Student: What is the target, and where is its site?

Tutor: It is HybE, a [NiFe]-hydrogenase assembly chaperone from Pseudomonadota. The site spans a helix, several strands and nearby loops. Every structure and binding effect we discuss is computed rather than measured.

Student: Here is the target sequence: MRIPAWTPPPPVVATPWAASPQDAVQAHFDTVWRTAMQGLPFVNDALQVRALRFARIDGDWLGGLVTPWCVQLMLLPGGGTLWADVSAGTRSPVALPVGTLPFIADSSDGLLPAFQYFPLVNSVSGLADMATAEAVVRDALRTALTAPETPESPPKPAVDRGRREFLRLSGGR

And here is the starting minibinder, 63 residues long: MRDFTKKEVVAIDIMLRRLAGQADNLDEFLESVREILGDLIGDSEEVREALKEYWRGHEESHA

A model of the two together, with the target as the first chain:
């Protein structure tokens, strides 16, 4: 009567986006808002779903997302070197100029069969408006794409940045 | 006290998946879950106090 050993789900195999995925990210999270989140007490109604600032970085797509329940960086495959197919629910190390950041892999039915995200806030409740939330995204993208101030020997793969450490670099407060 | 709706169950599942992925440790995860619970019952301080009382007793029996 042994419980079967747990095995991870298969890695999400992704088809690269030839053009910006921003509209698809927007549409997918609009659907999640409408069908699952709208009207719940833990959302921040001062915010709305907005995918923004998607750009091709090392051949893949990096951008941001603001919603009434999360603010995050998002990575989607473009055929480049940042994206790796990994199992949904696992950490995915993404090598950016700031250092390697632990993105989280996810999947969905429909428009976004595979994506990875990096949360920028623990809670959206402290964000007063869209302008503030979008500034969090812009500052995080700037920080993520800026090499550290002090040049060092080429960092070994062990130059990992935890989410809290990255947020300190990004927020400055 | 009220029953959870199907919509609430789905939303809680979505939020729990996010919290598990983003937390660096168990304490951070639990703190985030407690915030969600406070929002759902409409009294975050009541949730914190109930948990303090429960875990204070647990810690004393563990010592």
């Amino acid at each position: 009567m042994r419980i079967p050993a747990w095995t991870p789900p298969p890695p999400v195999v992704a088809t690269p986006w030839a053009a910006s995925p921003q509209d698809a990210v927007q549409a997918h999270f609009d659907t999640v808002w409408r069908t699952a989140m709208q009207g719940l007490p833990f959302v921040n109604d001062a915010l709305q779903v907005r995918a923004l600032r998607f750009a091709r970085i090392d051949g893949d797509w990096l951008g941001g997302l603001v919603t009434p329940w999360c603010v995050q960086l998002m990575l989607l495959p473009g055929g480049g070197t940042l994206w790796a197919d990994v199992s949904a629910g696992t950490r995915s190390p993404v090598a950016l100029p700031v250092g390697t950041l632990p993105f989280i892999a996810d999947s969905s039915d429909g428009l976004l069969p595979a994506f990875q995200y990096f949360p920028l806030v623990n809670s959206v409740s402290g964000l007063a408006d869209m302008a503030t939330a979008e500034a969090v995204v812009r500052d995080a993208l700037r920080t993520a794409l800026t090499a550290p101030e002090t040049p060092e020997s080429p960092p070994k793969p062990a130059v990992d940045r935890g989410r809290r450490e990255f947020l300190r670099l990004s927020g400055g407060r | 006290m009220r029953d959870f709706t199907k919509k609430e169950v789905v939303a809680i599942d979505i939020m729990l998946r996010r919290l598990a992925g983003q937390a660096d440790n168990l304490d951070e995860f639990l703190e985030s879950v407690r915030e969600i619970l406070g929002d759902l019952i409409g009294d975050s301080e009541e949730v914190r106090e109930a948990l303090k009382e429960y875990w204070r007793g647990h810690e004393e029996s563990h010592a």

Could A11L/R17K/R18H cost the binder some of its grip on the target?

Tutor: Yes, the predicted grip loosens. All three swaps sit in the binder's first helix. Neither this mutant nor the start has a reliable placement on the target, so contacts cannot explain the difference. We keep the starting design.

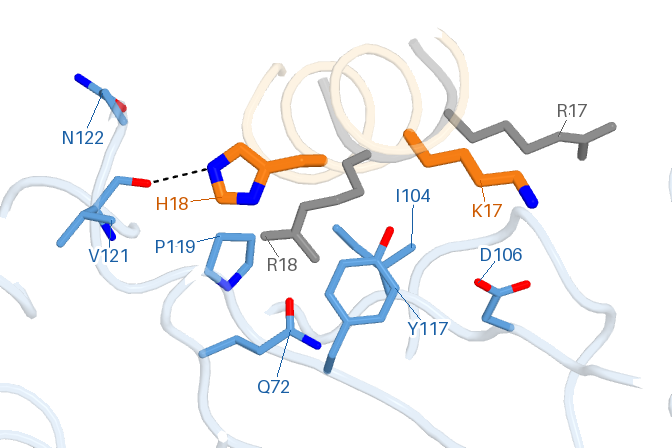
R18H and R17K near target Gln72, Asp106 and Tyr117, with old side chains gray, new ones orange and target residues blue. Only one of the repeated predictions is pictured each time, with dashes for its possible hydrogen bonds; the text goes by what most predictions agree on, which may be fewer bonds.

Student: True or false: compared with the start, G21A/G57E/S61Y changes binding very little.

Tutor: False; predicted binding improves, and a credible pose appears. In helix 1, binder Ala21 packs against target Ile104 and hydrogen-bonds through its backbone to target Arg91. Binder Glu57 and Tyr61, in helix 3, make no lasting contact. Alanine may steady the helix better than glycine, though no swap can be credited alone. All three carry forward.

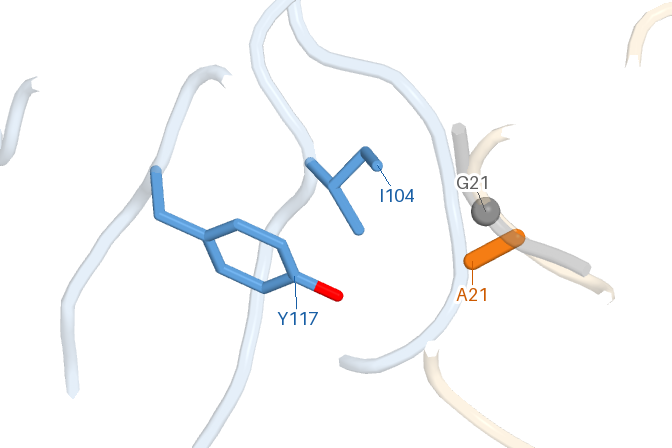
G21A beside target Ile104 and Tyr117.

Student: I'm worried I14V/R18F/E28S might wreck binding. Should I be?

Tutor: Yes, binding is predicted to worsen greatly, and the pose becomes uncertain. Beforehand, binder Ile14 rests on target Met37, while binder Arg18 lies against target Cys70 and Tyr117 and hydrogen-bonds to Gln72. In helix 2, binder Glu28 forms a salt bridge with target Arg164. Valine has less reach, phenylalanine cannot supply that hydrogen bond and serine lacks the charge, so any could contribute.

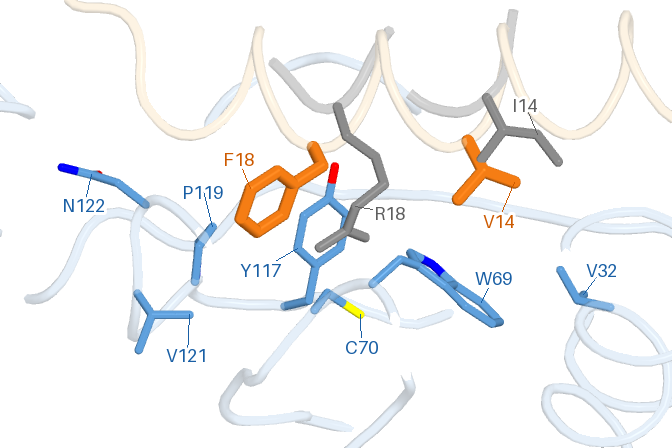
R18F and I14V near target Trp69, Cys70 and Tyr117.

Student: Could D3E/Q22E/H58Y weaken the binder's hold?

Tutor: No, the modelled hold tightens. At the end of helix 1, binder Glu22 keeps glutamine's backbone hydrogen bond to target Arg91 and its contact with Pro119, and adds target Ile104 and Tyr117. Binder positions 3 and 58 have no persistent contact before or after. Elsewhere, binder Asp39 reaches target Pro41, binder Leu40 trades target Phe42 for target Leu40, and binder Glu28 loses its salt bridge. The broader packing may help, but the swaps are not separated. This becomes the best design so far.

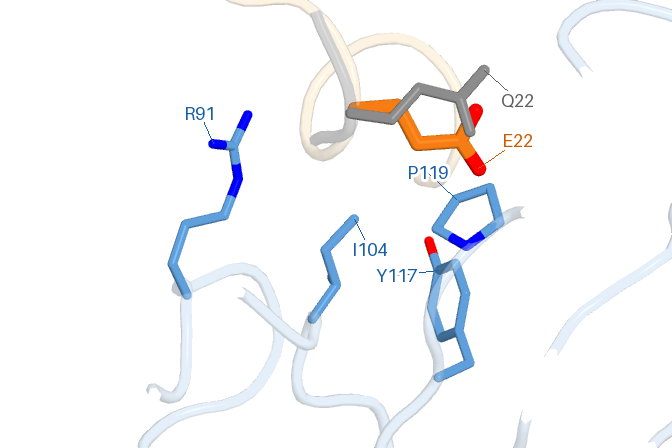
Q22E among target Arg91, Ile104, Tyr117 and Pro119.

Student: True or false: E8Q/E22D/L37V makes little difference against the best design so far.

Tutor: False; computed binding deteriorates sharply, leaving no trustworthy pose. Before the swaps, binder Glu8 only grazes target Leu40, binder Glu22 lies across target Ile104, Tyr117 and Pro119, and binder Leu37, in helix 2, meets target Phe42. Aspartate and valine both shorten a packing side chain, which may leave gaps.

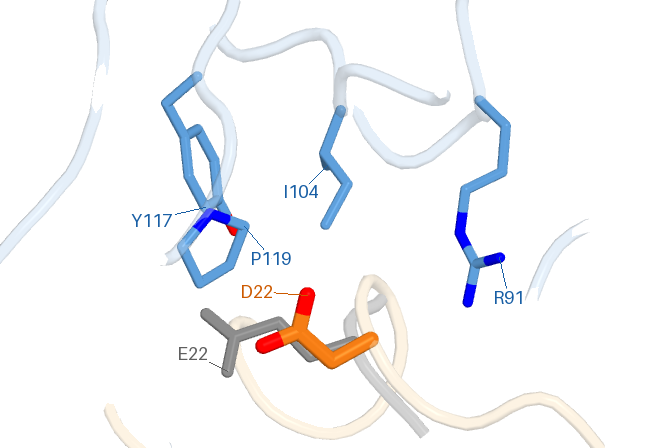
E22D laid onto the earlier pose, near target Arg91, Ile104, Tyr117 and Pro119.

Student: Should I worry that D24E might spoil binding?

Tutor: Yes, binding is predicted to worsen. Binder Asp24, in the loop after helix 1, forms a salt bridge with target Arg91. Glutamate keeps it and no longer sits near the like charge of target Asp160, which sounds helpful. The contact between binder Leu40 and target Leu40 disappears, but the local contacts do not explain the decline.

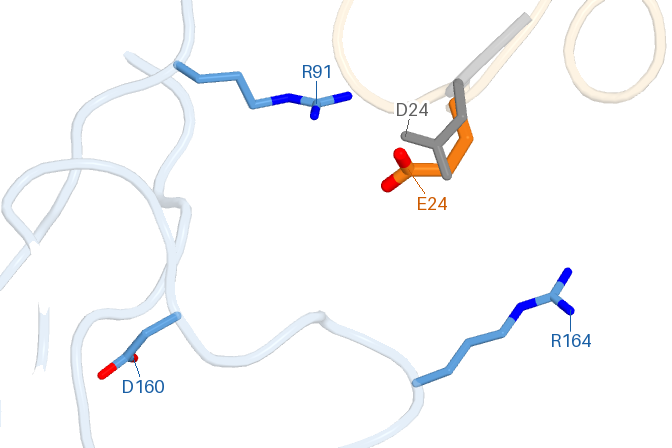
D24E with target Arg91, Asp160 and Arg164.

Student: Could A23V cost the binder some grip?

Tutor: Yes, the predicted grip loosens a great deal. Binder Ala23, in the same loop, hydrogen-bonds through its backbone to target Arg91; with valine, the binder has no dependable placement. Valine has the same backbone atoms, so perhaps its branched side chain crowds the turn or disfavors the shape that presents them.

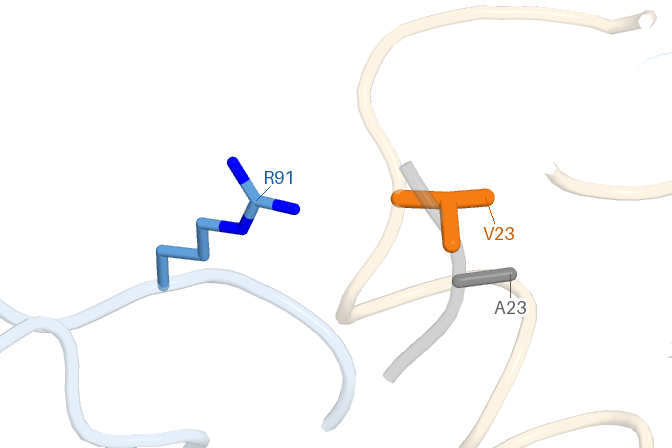
A23V next to target Arg91.

Student: True or false: I14M/E22M/A23I leaves binding much as it is.

Tutor: False; modelled binding falls steeply, with no clear pose. The swaps alter binder Ile14, which touches target Met37, and binder Glu22 and Ala23, whose backbones both engage target Arg91. Isoleucine branches close to the backbone as valine does, which fits the suspected problem at position 23, though either methionine may add to it.

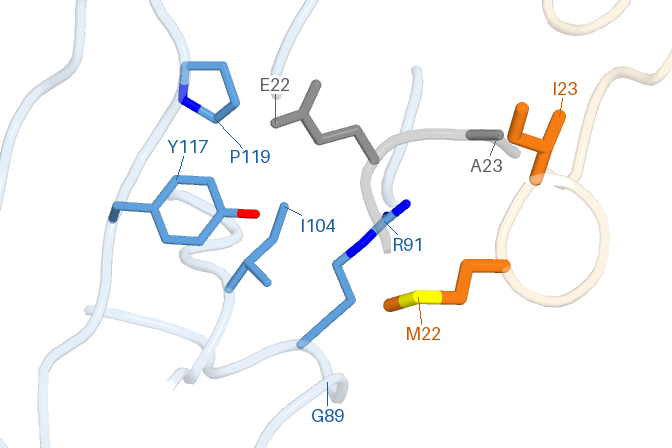
E22M and A23I laid onto the earlier pose, near target Arg91, Ile104 and Tyr117.

Student: I'm uneasy that R18E might ruin binding. Is that justified?

Tutor: Yes, binding is expected to be far weaker, and the placement becomes unreliable. Binder Arg18 offers a long chain to target Cys70 and Tyr117 and a hydrogen bond to target Gln72. Glutamate is shorter, oppositely charged and unable to donate that bond. This single swap shows that the position matters in the predictions, without saying which property matters most.

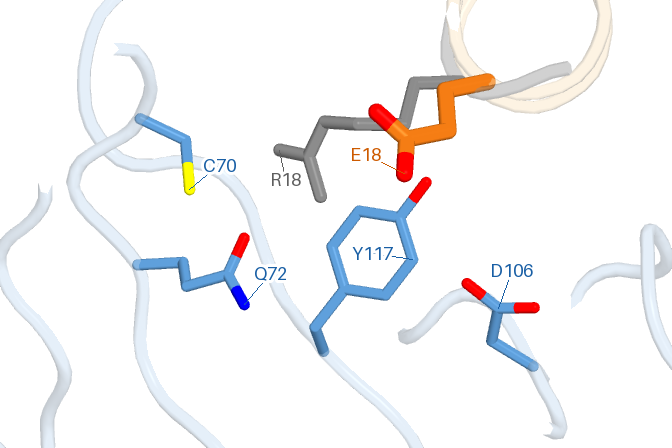
R18E laid onto the earlier pose, near target Cys70, Gln72, Asp106 and Tyr117.

Student: Could K7I/I14V/R18T loosen the hold on the target?

Tutor: Yes, the computed hold is much weaker, and no convincing pose remains. Binder Lys7, early in helix 1, ordinarily touches target Ala36 and hydrogen-bonds to the backbone of target Gln38, a bond isoleucine's side chain cannot make. Binder Ile14 and Arg18 also give way to shorter residues. Losing arginine might suffice, but all three newcomers also branch near the backbone, which can strain a helix.

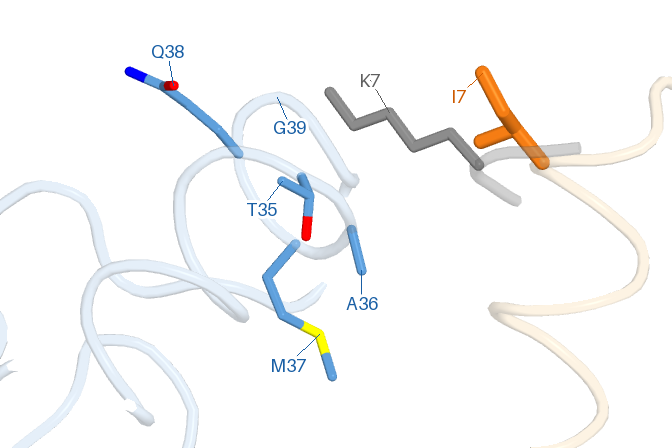
K7I laid onto the earlier pose, near target Thr35, Ala36 and Gln38.

Student: True or false: K7H changes binding very little.

Tutor: True, as predicted. Binder His7 gives up lysine's contacts with target Ala36 and Gln38, and instead packs against target Thr35 and hydrogen-bonds to its backbone. One polar attachment seems to substitute for another. With no clear gain, Lys7 stays.

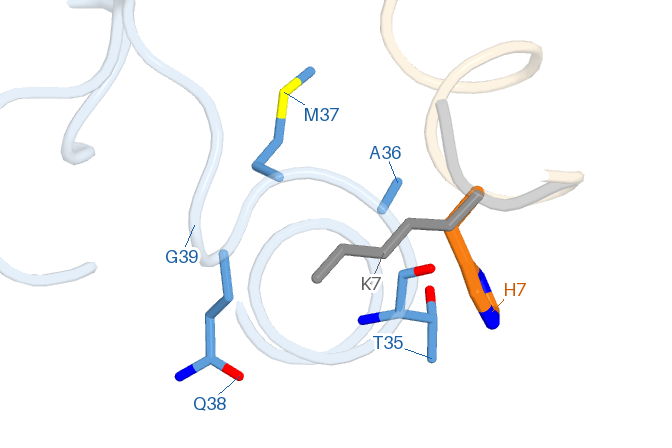
K7H beside target Thr35, Ala36 and Gln38.

Student: I'm worried about A21G/E22D/L37V. Should I be?

Tutor: Yes, predicted binding is far worse, with the pose unresolved. In the best design so far, binder Ala21 touches target Gly89, and glycine removes its side chain. Binder Glu22 and Leu37 again shorten where they meet target Tyr117 and Phe42, respectively. Both mutants containing that pair fare badly, but neither tells its members apart.

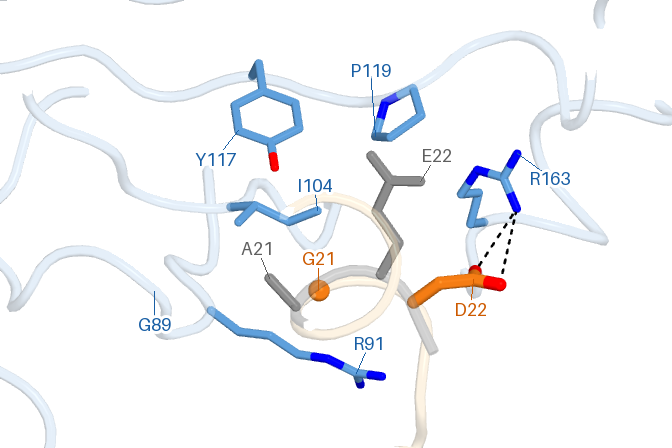
E22D and A21G near target Gly89, Arg91, Ile104 and Tyr117.

Student: Could A11G/R18L/D24E take away some grip?

Tutor: Yes, the modelled grip slackens severely, and the binder has no settled position. Glycine removes the methyl group that binder Ala11 sets against target Met37. Leucine cannot reproduce binder Arg18's hydrogen bond to target Gln72. D24E, beside target Arg91, is already unfavorable alone, so the larger drop suggests added harm from one or both helix swaps.

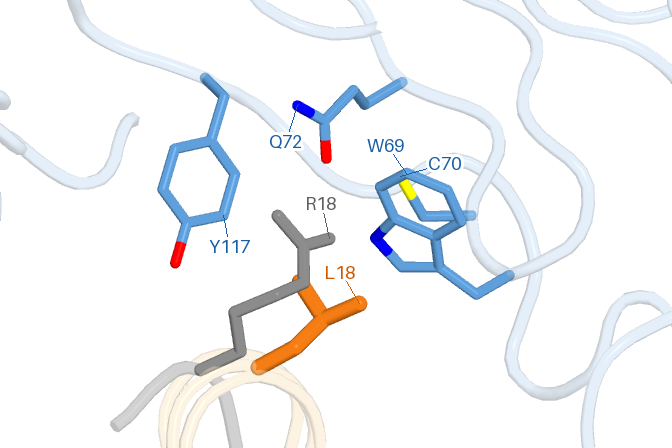
R18L with target Trp69, Cys70, Gln72 and Tyr117.

Student: True or false: A11K/E22V/L37M hardly affects binding.

Tutor: False; predicted binding deteriorates. Binder Lys11 extends alanine's contact with target Met37 to Ala36 and Leu40, and binder Met37 still meets target Phe42. However, binder Val22 keeps only target Pro119, losing the bond to Arg91. The pose shifts: binder Met1 and Glu3 reach the target's N-terminus, while binder Lys7 and Val10 leave target Ala36 and the bond to target Gln38 breaks. Those losses may outweigh the gains.

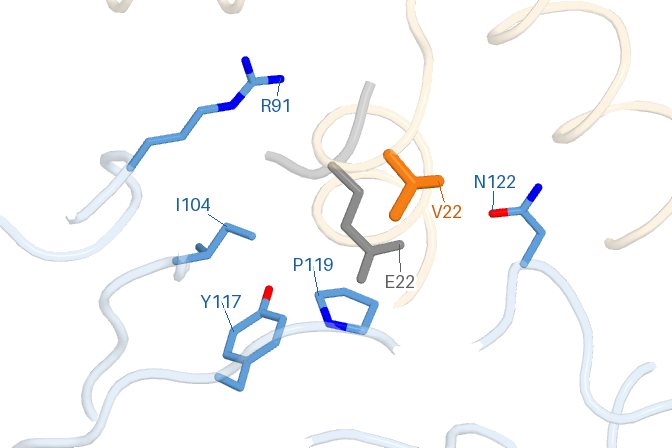
E22V near target Arg91, Ile104, Tyr117 and Pro119.

Student: Should I fear that D39E damages binding?

Tutor: Yes, binding is expected to worsen. In helix 2, binder Asp39 touches target Pro41, whereas the longer glutamate touches target Phe42. Binder Leu37 loses that ring, binder Leu40 moves onto it from target Leu40, and binder Ala11 picks up target Leu40. The rearranged packing presumably suits this nonpolar patch less well, and Asp39 stays.

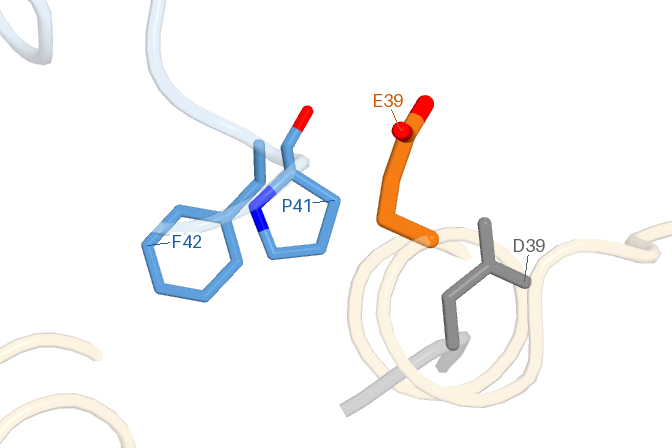
D39E beside target Pro41 and Phe42.

Student: Could K6E cost the binder some of its hold?

Tutor: No, the predicted hold tightens greatly. Binder Lys6, early in helix 1, has no stable contact, while Glu6 lies against target Met1. The pose shifts, with binder Met1 meeting target Arg2 and Ile3 and binder Glu3 hydrogen-bonding to the backbone of target Met1. Binder Glu22 leaves target Ile104 and Tyr117, and binder Ile36 leaves target Phe42.

Reversing the charge may ease the approach to the target's positive N-terminus, and glutamate generally suits the start of a helix. Similar N-terminal contacts arise with A11K/E22V/L37M, so they alone do not ensure a gain. This is now the best design so far.

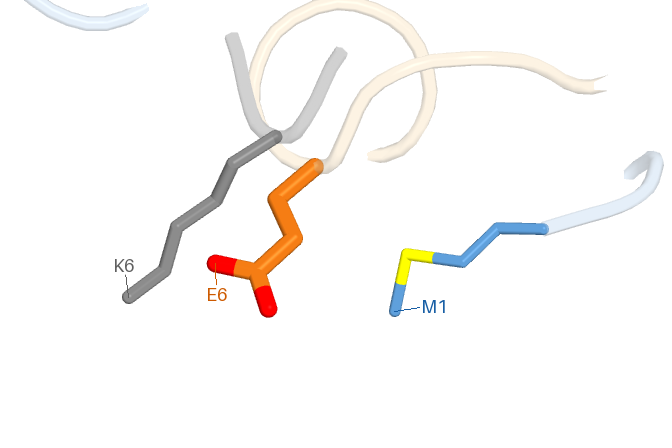
K6E next to target Met1.

Student: True or false: against that design, R2K/K7W/A21L changes binding very little.

Tutor: False; computed binding declines. Binder position 2 only brushes target Met1 either way. Binder Leu21 keeps alanine's contacts and adds target Gly89. Binder Trp7 keeps target Ala36 and gains Leu40, but loses target Thr35 and the hydrogen bond to Gln38. Elsewhere, packing is gained at target Pro4 and Trp6, while contacts with target Met1 and Pro9 and a bond to Gly89 go. The lost hydrogen bonds may matter, though no swap is isolated.

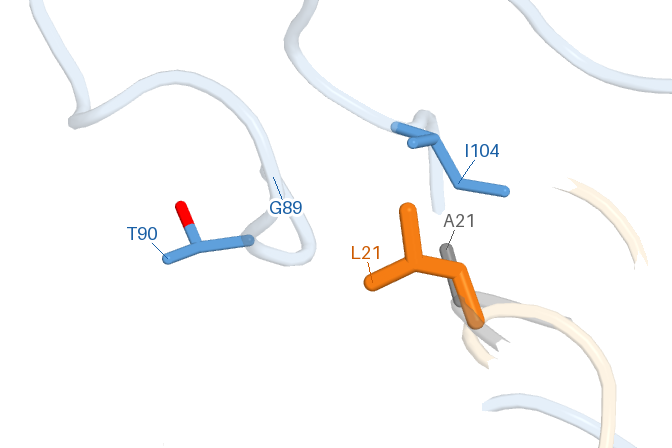
A21L near target Gly89, Thr90 and Ile104.

Student: I'm worried V9L/R17H/Y58F might wreck binding. Should I be?

Tutor: No, the predictions seem to leave binding alone. Binder Leu9 keeps target Pro4 but loses Met1. Binder His17 retains the bond to target Thr7's backbone, drops the one to its side chain and adds target Trp6. Binder Phe58 stays against Trp6 but lacks tyrosine's hydroxyl for bonding to target Gly89. Other contacts with target Met1 and Arg2 fade as binder Glu22 regains target Ile104. The changes may roughly cancel, and none carries forward.

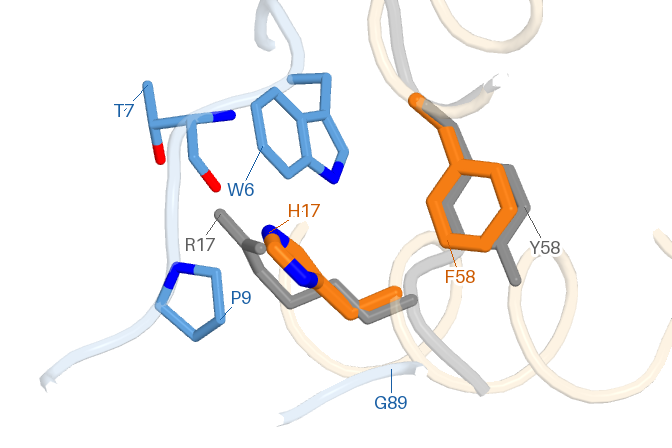
R17H and Y58F with target Trp6, Thr7, Pro9 and Gly89.

Student: Which design is best overall?

Tutor: The one carrying D3E/K6E/G21A/Q22E/G57E/H58Y/S61Y, which has a confidently modelled interface and is predicted to bind far better than the start: MREFTEKEVVAIDIMLRRLAAEADNLDEFLESVREILGDLIGDSEEVREALKEYWREYEEYHA

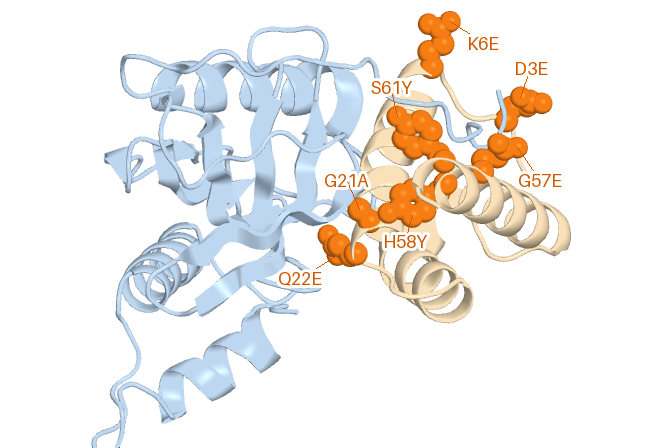
The whole final complex, with the target pale blue, the binder pale orange and side chains that differ from the start as orange spheres.

Student: So what does this target want from a binder?

Tutor: The predictions favor a first helix that sets nonpolar Ala11, Ile14 and Met15 against target Met37, with Arg18 reaching target Cys70, Gln72 and Tyr117. They prefer glutamate to lysine at binder position 6 and accept a hydrogen-bonding lysine or histidine at 7. Binder residues 21 to 23 offer their backbones to target Arg91, with a small alanine preferred at 23 and Asp24 supplying a salt bridge.

Binder Leu37 and Leu40 cover target Phe42. The binder's N-terminus lies along the target's, and binder Tyr54, Tyr58 and Tyr61 gather around target Trp6, although their separate contributions are untested.

The clearest things to avoid in the binder are glutamate at 18, branching at 23 and longer acids at 24 or 39. Shortening 22 and 37 together also looks unfavorable, though that evidence comes only from combined swaps.